A loop proline, lying beside an aspartate and near two strand phenylalanines, marks the site that an antibody Fv is modelled to occupy on a PilZ domain-containing protein from Massilia. Every structure and outcome here is computed, and none rests on a binding measurement.

Target sequence: MTVEQRNSLRRVIKTKALLALDGRGTDSGRTTDVGMDGLGINFPDPVDAGRPGYVRFTVLMEGQPSVVTARVKTQYCIFSQGEFKVGLQFMDLDQSASVVISRYLR

Starting Fv: VH: EVQLQQSGAELVKPGASVKLSCKASGYNFNKGAFHWVKQRPGRGLEWIGRIWPAYDYAKYNEKFKSKATLTVDKPSSTAYMQLSSLTSEDSAVYYCARELQFGSSRLEYWGQGTTLTVSS VL: QAVVTQESALTTSPGETVTLTCRSSTGAVTTSHYANWVQEKPDHLFTGLIGGTSNRLPGVPARFSGSLIGNKAALTITGAQTEDEAIYFCALGTGGYLVFGGGTKLTVL

This is the structural model for those sequences.
């Protein structure tokens, strides 16, 4: 299992995220990094690659929280240091989510 | 097709250790997880823990962290559970159960169980 | 730690619809609990029925369905058959851990 080569700038983000993969329930995890193309999340359990779903997480900028909800697809799942790092690809960012993430990456 | 064959009954003395086995066939051993479950009469089922063969990584019910050790042997497609410092409280039937897909939490296939008797 | 509670016993008749429930001491059961339903028949024969709240496992008859009803997970048998007489366990997951309920003995008269 290898980490996919990223197409955009990534910035560390450490916040709680909720992941709702199609055909499962809602899983809670911690974000690791975000870019315009995707989001990294740590989970206590593994997931399959290629699974579509939705993610909800908070971006904190200058003390002001913004909630992002986006459609995603799982790309990879890597085990490291007792946790599973899951890579999510954003399938469709709406305008508000795109603006929030773009500002955070600045 | 998917079959889980567990090792035979065990009679052991208090203080000893025992290693129970669960041999899998009919699917990719590295997919999903193995679960271990304890059944005592009148006590229902207790989840002991799970191991993901692909990651050689186990999670345990807190009650069993100092009692049970889960391992796998990929070449033989076998999952193991070692129980240590045995007491009469460990006398039970132990099952392995198979979760075939990551994150499904579906206990699809079960072994026939192994009876453990701890007797002085 | 969570306690998972099921009816101790239920009685139904062939052709009737029966619903078994599964409750958590920590609050409402949600899809994040990944409710599992497992059938135990005589001689310790265990068969998985439902996983992930509502996903029927391969080979399981269509009369078995899983759902959330109010604050509980539910297993519904629509048109019970005499062969459905068994003990039914639910398991609820949290944070990668599972807890089993006490089991419901279903009698089909």
């Amino acid at each position: 299992m290898t980490v996919e080569q990223r197409n955009s700038l990534r910035r560390v983000i450490k916040t709680k995220a909720l992941l709702a993969l199609d055909g499962r329930g809602t899983d809670s995890g911690r974000t690791t990094d975000v870019g315009m193309d995707g989001l990294g999340i740590n989970f206590p359990d593994p997931v399959d690659a290629g699974r579509p779903g939705y993610v909800r997480f908070t971006v904190l900028m200058e003390g002001q929280p913004s909630v992002v909800t986006a459609r995603v697809k799982t790309q990879y799942c890597i085990f490291s240091q007792g946790e599973f790092k899951v890579g999510l690809q954003f399938m469709d960012l709406d305008q508000s989510a795109s603006v929030v993430i773009s500002r955070y990456l600045r | 097709e998917v079959q889980l064959q567990q090792s035979g009954a065990e009679l052991v003395k208090p203080g000893a250790s025992v290693k129970l086995s669960c041999k899998a066939s009919g699917y990719n051993f590295n997919k999903g997880a193995f679960h271990w479950v304890k059944q005592r009469p009148g006590r229902g089922l207790e989840w002991i823990g799970r191991i993901w063969p692909a990651y050689d990584y186990a999670k345990y019910n807190e009650k069993f962290k100092s009692k049970a050790t889960l391992t796998v042997d990929k070449p033989s497609s076998t999952a193991y559970m070692q129980l240590s410092s045995l007491t009469s409280e460990d006398s039970a039937v132990y099952y392995c159960a198979r979760e075939l897909q990551f994150g499904s939490s579906r206990l699809e296939y079960w072994g026939q169980g192994t009876t453990l008797t701890v007797s002085s | 730690q969570a306690v998972v509670t099921q009816e101790s016993a239920l009685t139904t008749s062939p052709g009737e619809t029966v619903t078994l429930t599964c409750r958590s001491s920590t609050g409402a059961v949600t899809t994040s609990h990944y409710a599992n339903w497992v059938q135990e028949k005589p001689d310790h024969l265990f068969t998985g029925l439902i996983g992930g709240t509502s996903n029927r496992l391969p080979g399981v008859p269509a009369r078995f369905s899983g759902s959330l009803i109010g604050n509980k997970a539910a297993l519904t048998i629509t048109g019970a058959q005499t062969e459905d007489e068994a003990i039914y366990f639910c398991a609820l997951g949290t944070g990668g851990y599972l807890v089993f309920g006490g089991g419901t003995k279903l009698t089909v008269l």

Residues are numbered sequentially along each chain, without an antibody numbering scheme.

## Candidate 1

Heavy-chain Tyr55Asp/Tyr57Leu replaces two CDR-H2 rings. Both rest against target Phe79 and Phe84, and Tyr55 also meets target Pro46. The candidate ranks far worse than the starting design, the first incumbent. It cannot be placed reliably, probably because a carboxylate and a branched side chain fit this nonpolar patch poorly.

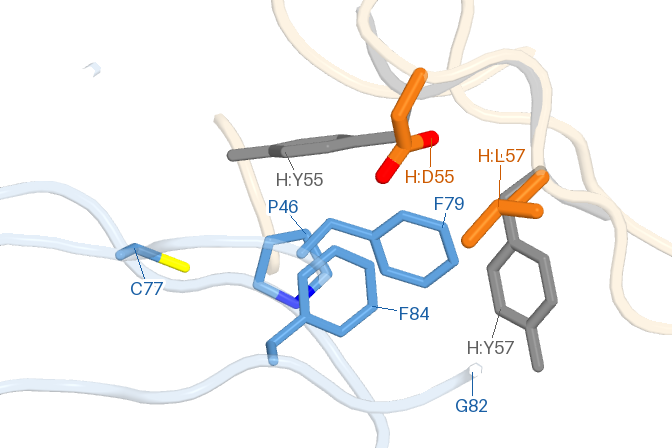
Heavy-chain Tyr55Asp/Tyr57Leu overlaid on the incumbent's pose near target Pro46, Phe79 and Phe84, with old side chains gray, new ones orange and target residues blue. These views use one predicted model apiece and draw its polar contacts as dashes; the discussion ignores those that don't recur across predictions.

## Candidate 2

Heavy-chain Tyr55Met removes one of those rings, while light-chain Ser32Ala removes a hydrogen bond to the backbone of target Thr26. Predicted binding is much weaker, and the pose is uncertain. Methionine is nonpolar but lacks a flat face, although either substitution could be responsible.

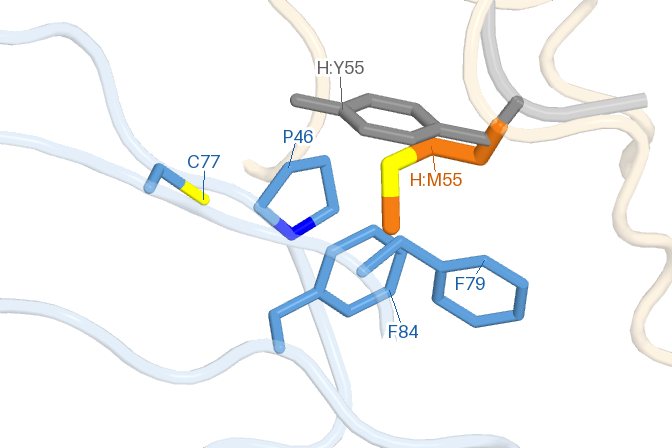
Heavy-chain Tyr55Met overlaid on the incumbent's pose near target Pro46, Phe79 and Phe84.

## Candidate 3

Light-chain Ser32Gln/Gly96His alters the partner of target Thr26 and a CDR-L3 glycine that grazes target Asp45. The ranking is essentially unchanged, and the incumbent stays. Gln32 keeps the backbone hydrogen bond and leans on Thr26, while His96 meets target Pro44 and hydrogen-bonds to Asp45. Added contacts evidently need not improve a prediction.

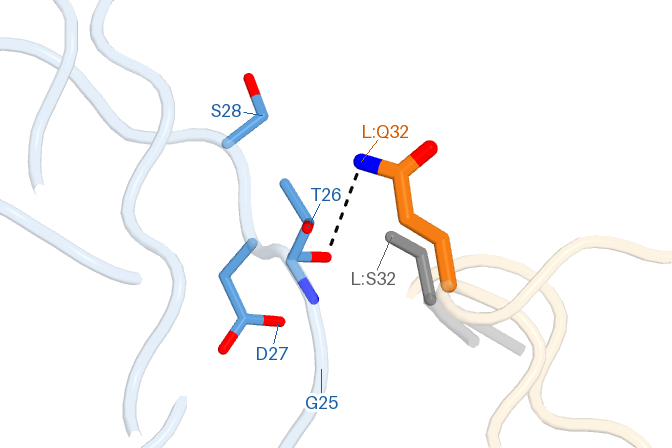
Light-chain Ser32Gln beside target Gly25, Thr26, Asp27 and Ser28.

## Candidate 4

In heavy-chain Arg50Gly/Lys59Gln, the arginine lies marginally against target Asp45 and the lysine hydrogen-bonds to the backbone of target Pro44. This is a far poorer predicted binder, with no dependable pose. Removing two positive charges near an aspartate is a plausible cause.

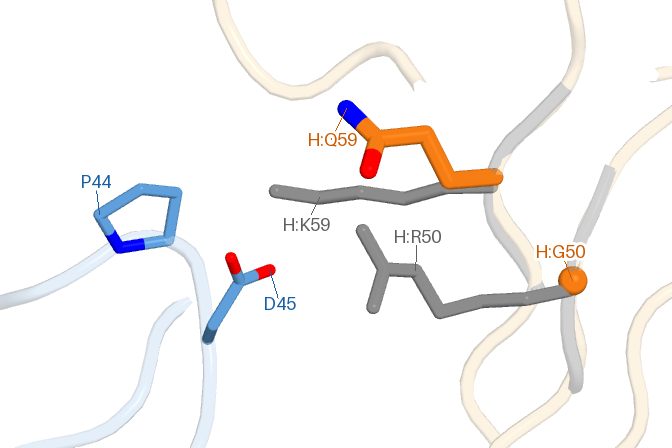
Heavy-chain Arg50Gly/Lys59Gln overlaid on the incumbent's pose near target Pro44 and Asp45.

## Candidate 5

Heavy-chain Gln101Asp/Phe102Tyr changes CDR-H3, where the glutamine skirts target Asp48 and the phenylalanine covers target Pro46 and Val47. The candidate is predicted to bind more tightly and becomes the incumbent. Asp101 forms a salt bridge with target Arg51, despite lying near the similarly charged Asp48. Tyr102 keeps the ring contacts, reaches Asp48 and makes a backbone hydrogen bond with target Arg24. Heavy-chain Arg106 also pairs with target Asp45. Better charge pairing around a retained ring may explain the gain.

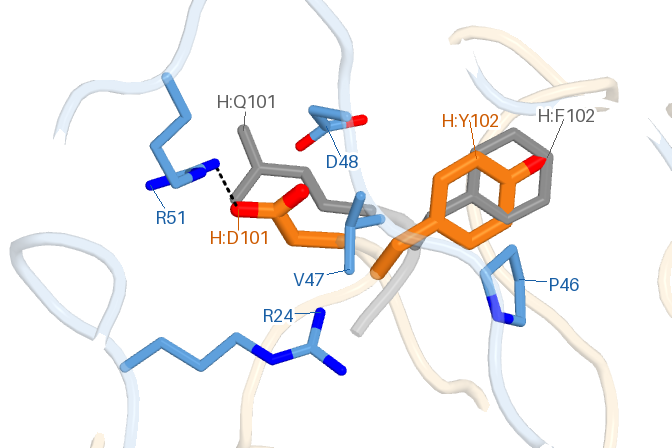
Heavy-chain Gln101Asp/Phe102Tyr among target Arg24, Pro46, Val47, Asp48 and Arg51.

## Candidate 6

Heavy-chain Arg50Lys/Gly103Asp accompanies light-chain Ser32Arg/Gly96Trp. Arg50 now forms a salt bridge with target Asp45, and Ser32 bonds to target Thr26. Gly103 brushes target Arg24, and Gly96 brushes target Pro44 and Asp45. The combination ranks far worse and yields no trustworthy pose. Side chains in place of the glycines may crowd the interface, but the four effects cannot be separated.

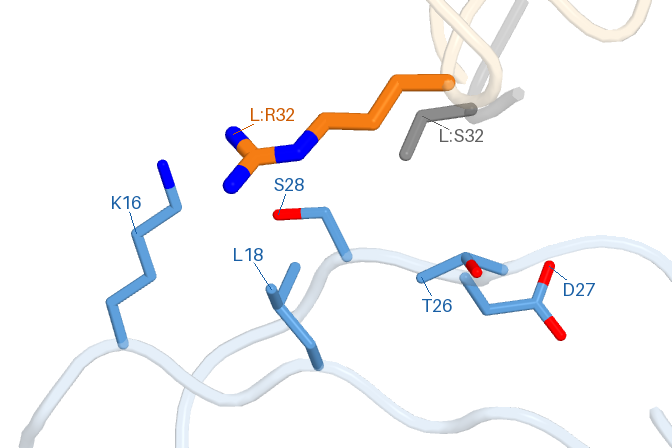
Light-chain Ser32Arg overlaid on the incumbent's pose near target Lys16, Thr26, Asp27 and Ser28.

## Candidate 7

Heavy-chain Tyr55Leu is paired with light-chain Tyr34Ile. In this incumbent, Tyr55 supplements its ring contacts with a hydrogen bond to the backbone of target Cys77. Tyr34 hydrogen-bonds to target Arg24 and Asp27 and lies against the latter. The pair is greatly inferior by the score, and its placement is unresolved. Aliphatic side chains supply neither rings nor hydrogen bonds, which may account for the loss.

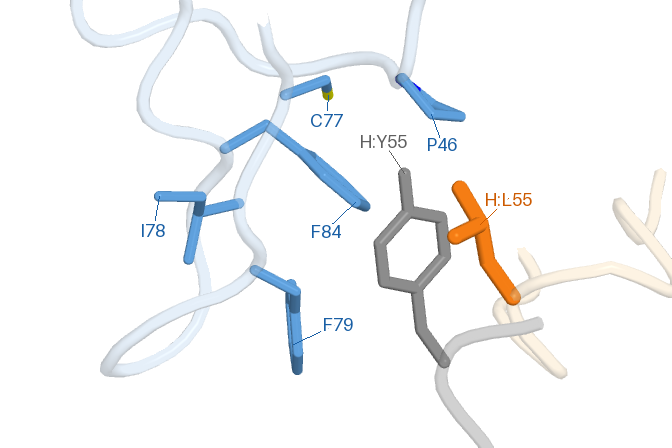
Heavy-chain Tyr55Leu near target Pro46, Cys77, Phe79 and Phe84.

## Candidate 8

Heavy-chain Tyr55Phe/Tyr102Trp/Gly103Asp/Arg106Tyr removes the hydroxyl that bonds to target Cys77 and enlarges the ring over target Pro46, Val47 and Asp48. It also replaces the glycine near target Arg24 and the arginine paired with target Asp45. The candidate is predicted to bind much more weakly, and no convincing pose emerges. Keeping both positions aromatic is not enough here, perhaps because CDR-H3 also gains bulk and loses a salt bridge.

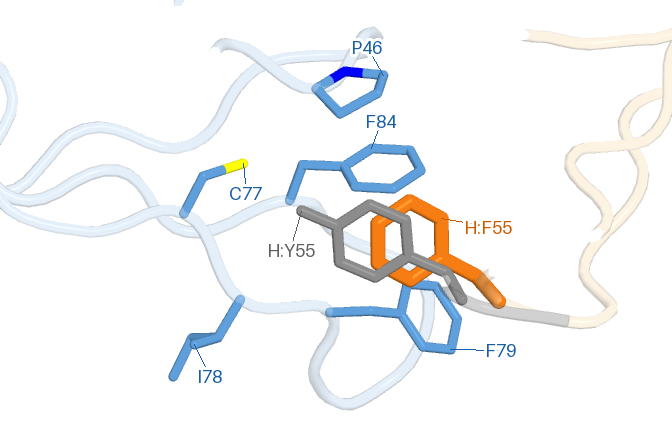
Heavy-chain Tyr55Phe near target Pro46, Cys77, Phe79 and Phe84.

## Candidate 9

Heavy-chain Tyr55Met returns, now with light-chain Asn55Ser in CDR-L2, where the asparagine only grazes target Gly23. The result ranks far below the incumbent, without a reliable pose. Because the asparagine makes so little contact, suspicion falls mainly on losing the tyrosine's contacts with target Pro46, Cys77, Phe79 and Phe84.

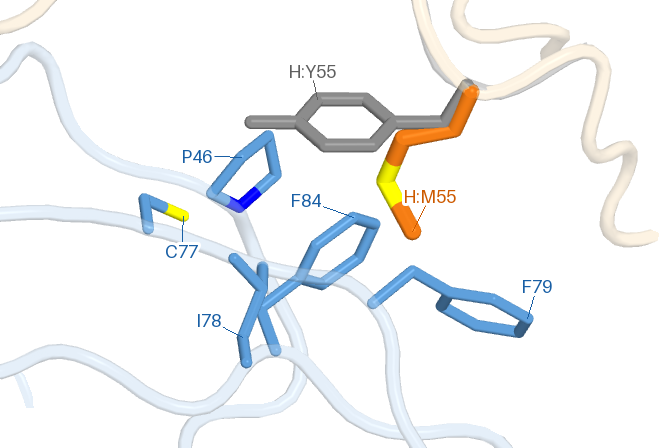
Heavy-chain Tyr55Met overlaid on the incumbent's pose near target Pro46, Cys77, Phe79 and Phe84.

## Candidate 10

Heavy-chain Trp52Leu replaces an indole resting on target Pro46 and Phe84, and light-chain Gly96Lys adds a charge at the fringe of target Pro44 and Asp45. The candidate is a much poorer predicted binder whose orientation is uncertain. Proline stacks well against aromatic faces, so leucine may be an inadequate substitute, though the lysine could also interfere.

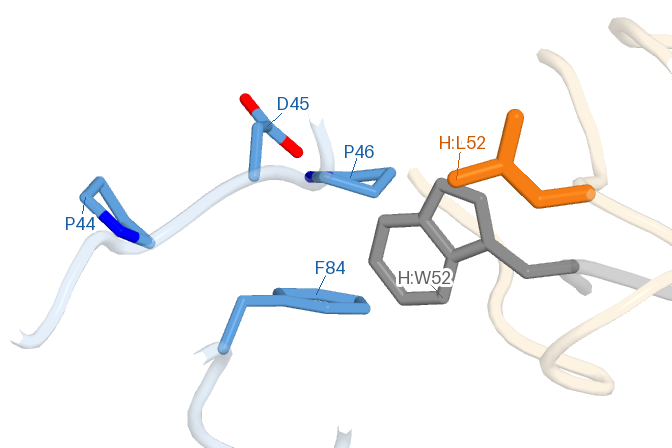
Heavy-chain Trp52Leu near target Pro44, Asp45, Pro46 and Phe84.

## Candidate 11

Heavy-chain Trp52Leu/Tyr57Leu exchanges that same indole and the ring against target Phe79. It ranks far worse and cannot be positioned with confidence. Both replacements are hydrophobic, suggesting that the patch needs ring shape or size as well as nonpolar surface.

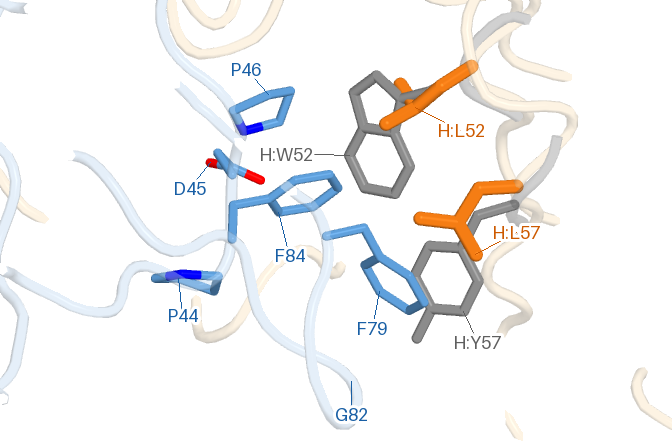
Heavy-chain Trp52Leu/Tyr57Leu overlaid on the incumbent's pose near target Pro46, Phe79 and Phe84.

## Candidate 12

Heavy-chain Ser105Tyr changes a residue with no consistent target contact, and light-chain Tyr34His changes the partner of target Arg24 and Asp27. The pair is superior by the score and is carried forward. Tyr105 lies against target Asp45 and hydrogen-bonds to it, while the salt bridge from heavy-chain Arg106 disappears. His34 keeps a hydrogen bond to Asp27 and meets target Gly25, and heavy-chain Tyr57 reaches target Gly82. The gain may come from recruiting an idle position while keeping a polar ring at Asp27.

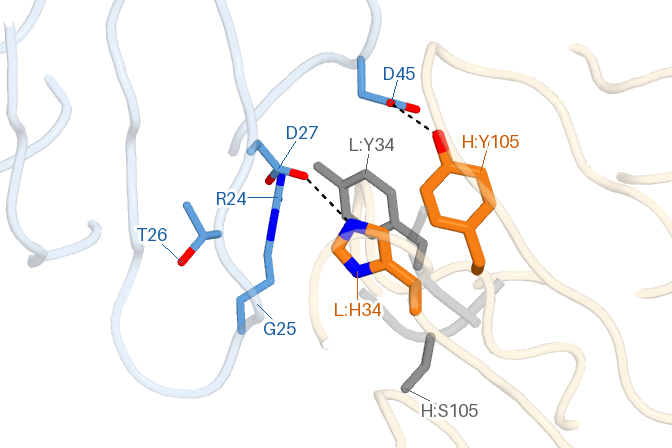
Heavy-chain Ser105Tyr and light-chain Tyr34His near target Arg24, Gly25, Asp27 and Asp45.

## Candidate 13

Heavy-chain Tyr55Phe/Tyr57Ser/Gly103Asn/Tyr105His alters the two rings that together cover target Pro46, Phe79, Gly82 and Phe84. It also changes the glycine skirting target Arg24, Asp45 and Pro46, and the tyrosine bonded to Asp45. Predicted binding is far weaker. Phe55 loses Phe79, while Ser57 retains only that contact. Asn103 meets target Val47, both it and His105 hydrogen-bond to target Asp27, and light-chain Ser32 loses its bond to target Thr26. The new bonds apparently cannot offset reduced aromatic packing and the lost Asp45 contact.

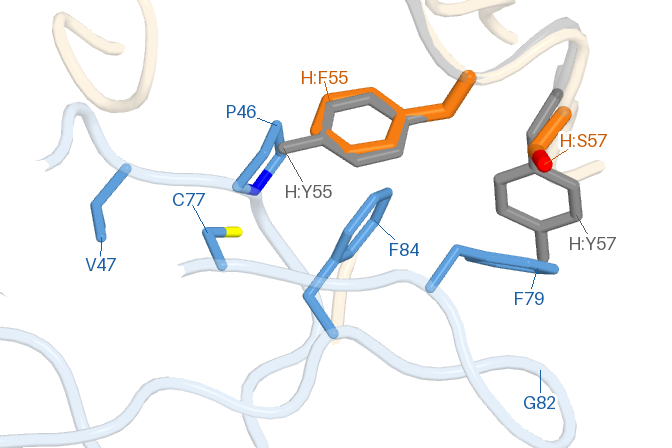
Heavy-chain Tyr55Phe/Tyr57Ser near target Pro46, Phe79, Gly82 and Phe84.

## Candidate 14

Light-chain Ser32Asp/His34Gln replaces the serine bonded to target Thr26 and the histidine contacting target Gly25 and Asp27. The candidate ranks worse. Asp32 forms a salt bridge with target Lys16 and hydrogen bonds with target Ser28, but sits near the negative Asp27. Gln34 bonds to the Thr26 backbone instead, and heavy-chain Tyr57 loses target Gly82. Trading a hydrogen bond to Asp27 for charge repulsion probably outweighs the additions.

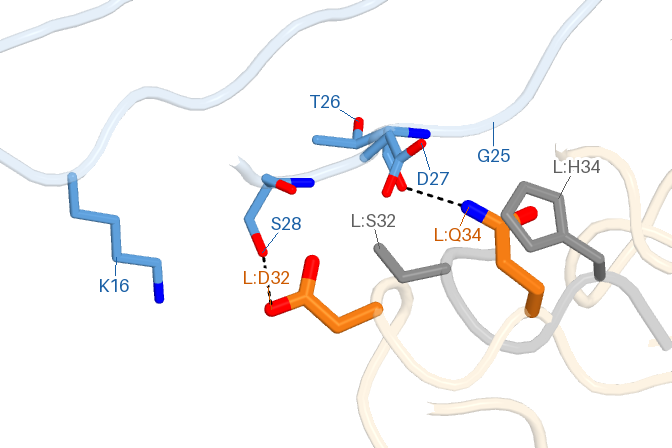
Light-chain Ser32Asp/His34Gln near target Lys16, Thr26, Asp27 and Ser28.

## Candidate 15

Heavy-chain Trp52Tyr/Glu99Gln/Ser104Asp accompanies light-chain Ser32Thr. Trp52 rests on target Pro46 and Phe84, Ser32 bonds to target Thr26, and neither Glu99 nor Ser104 contacts the target consistently. The candidate is a better predicted binder and replaces the incumbent.

Tyr52 gives up Phe84 but keeps Pro46, and it both touches and hydrogen-bonds to target Asp45. Asp104 lies against target Arg24 and bonds to the backbone of target Gly25. Thr32 rests on Thr26 without the former bond, and Gln99 makes no lasting contact. Elsewhere, heavy-chain Lys59 and Asp101 form salt bridges with Asp45 and Arg24, respectively. Heavy-chain Arg106 bonds to the backbone of target Gly23, and heavy-chain Tyr105 no longer lies against Asp45. The richer polar network may explain the gain, although no substitution is isolated.

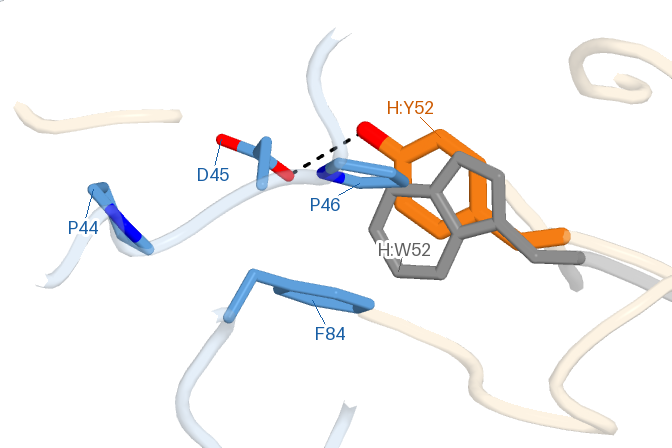
Heavy-chain Trp52Tyr near target Pro44, Asp45, Pro46 and Phe84.

## The resulting design

Candidate 15 is the best overall, ranking far better than the start, with a confidently predicted interface. It carries heavy-chain Trp52Tyr/Glu99Gln/Gln101Asp/Phe102Tyr/Ser104Asp/Ser105Tyr and light-chain Ser32Thr/Tyr34His.

Final Fv: VH: EVQLQQSGAELVKPGASVKLSCKASGYNFNKGAFHWVKQRPGRGLEWIGRIYPAYDYAKYNEKFKSKATLTVDKPSSTAYMQLSSLTSEDSAVYYCARQLDYGDYRLEYWGQGTTLTVSS VL: QAVVTQESALTTSPGETVTLTCRSSTGAVTTTHHANWVQEKPDHLFTGLIGGTSNRLPGVPARFSGSLIGNKAALTITGAQTEDEAIYFCALGTGGYLVFGGGTKLTVL

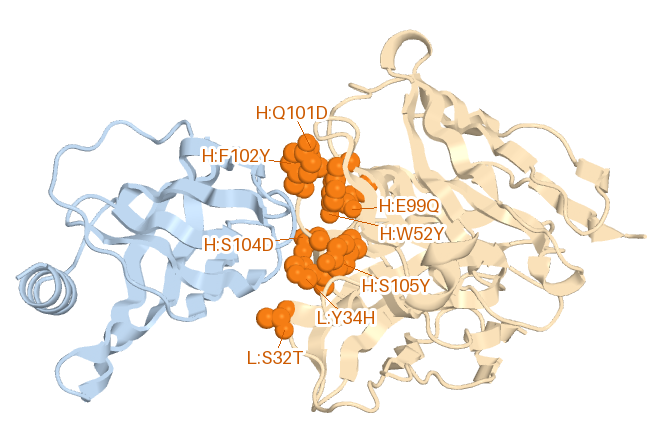
The whole final complex, with the target pale blue, the binder pale orange and side chains that differ from the start as orange spheres.

## What the target favors

The predictions favor aromatic rings at heavy-chain positions 52, 55, 57 and 102, covering target Pro46, Val47, Phe79 and Phe84. Tyrosine fills all four in the best design. Every candidate that replaces heavy-chain Tyr55 ranks far worse, even with phenylalanine, although each carries other substitutions.

Around these rings, the models favor complementary charge and hydrogen bonding. Heavy-chain Arg50, Lys59 and Tyr52 engage target Asp45, heavy-chain Lys31 pairs with target Asp48, and heavy-chain Asp101 and Asp104 face target Arg24. At target Gly25 to Asp27, the preferred partners are a polar ring at light-chain position 34 and a neutral polar residue at light-chain position 32.

The predictions disfavor replacing the CDR-H2 rings with aliphatic or small polar residues, removing positive charge near target Asp45, and placing a light-chain carboxylate beside target Asp27. Substitutions of heavy-chain Gly103 also appear only in much poorer predicted binders. All of these preferences are inferred from substitutions made in combination.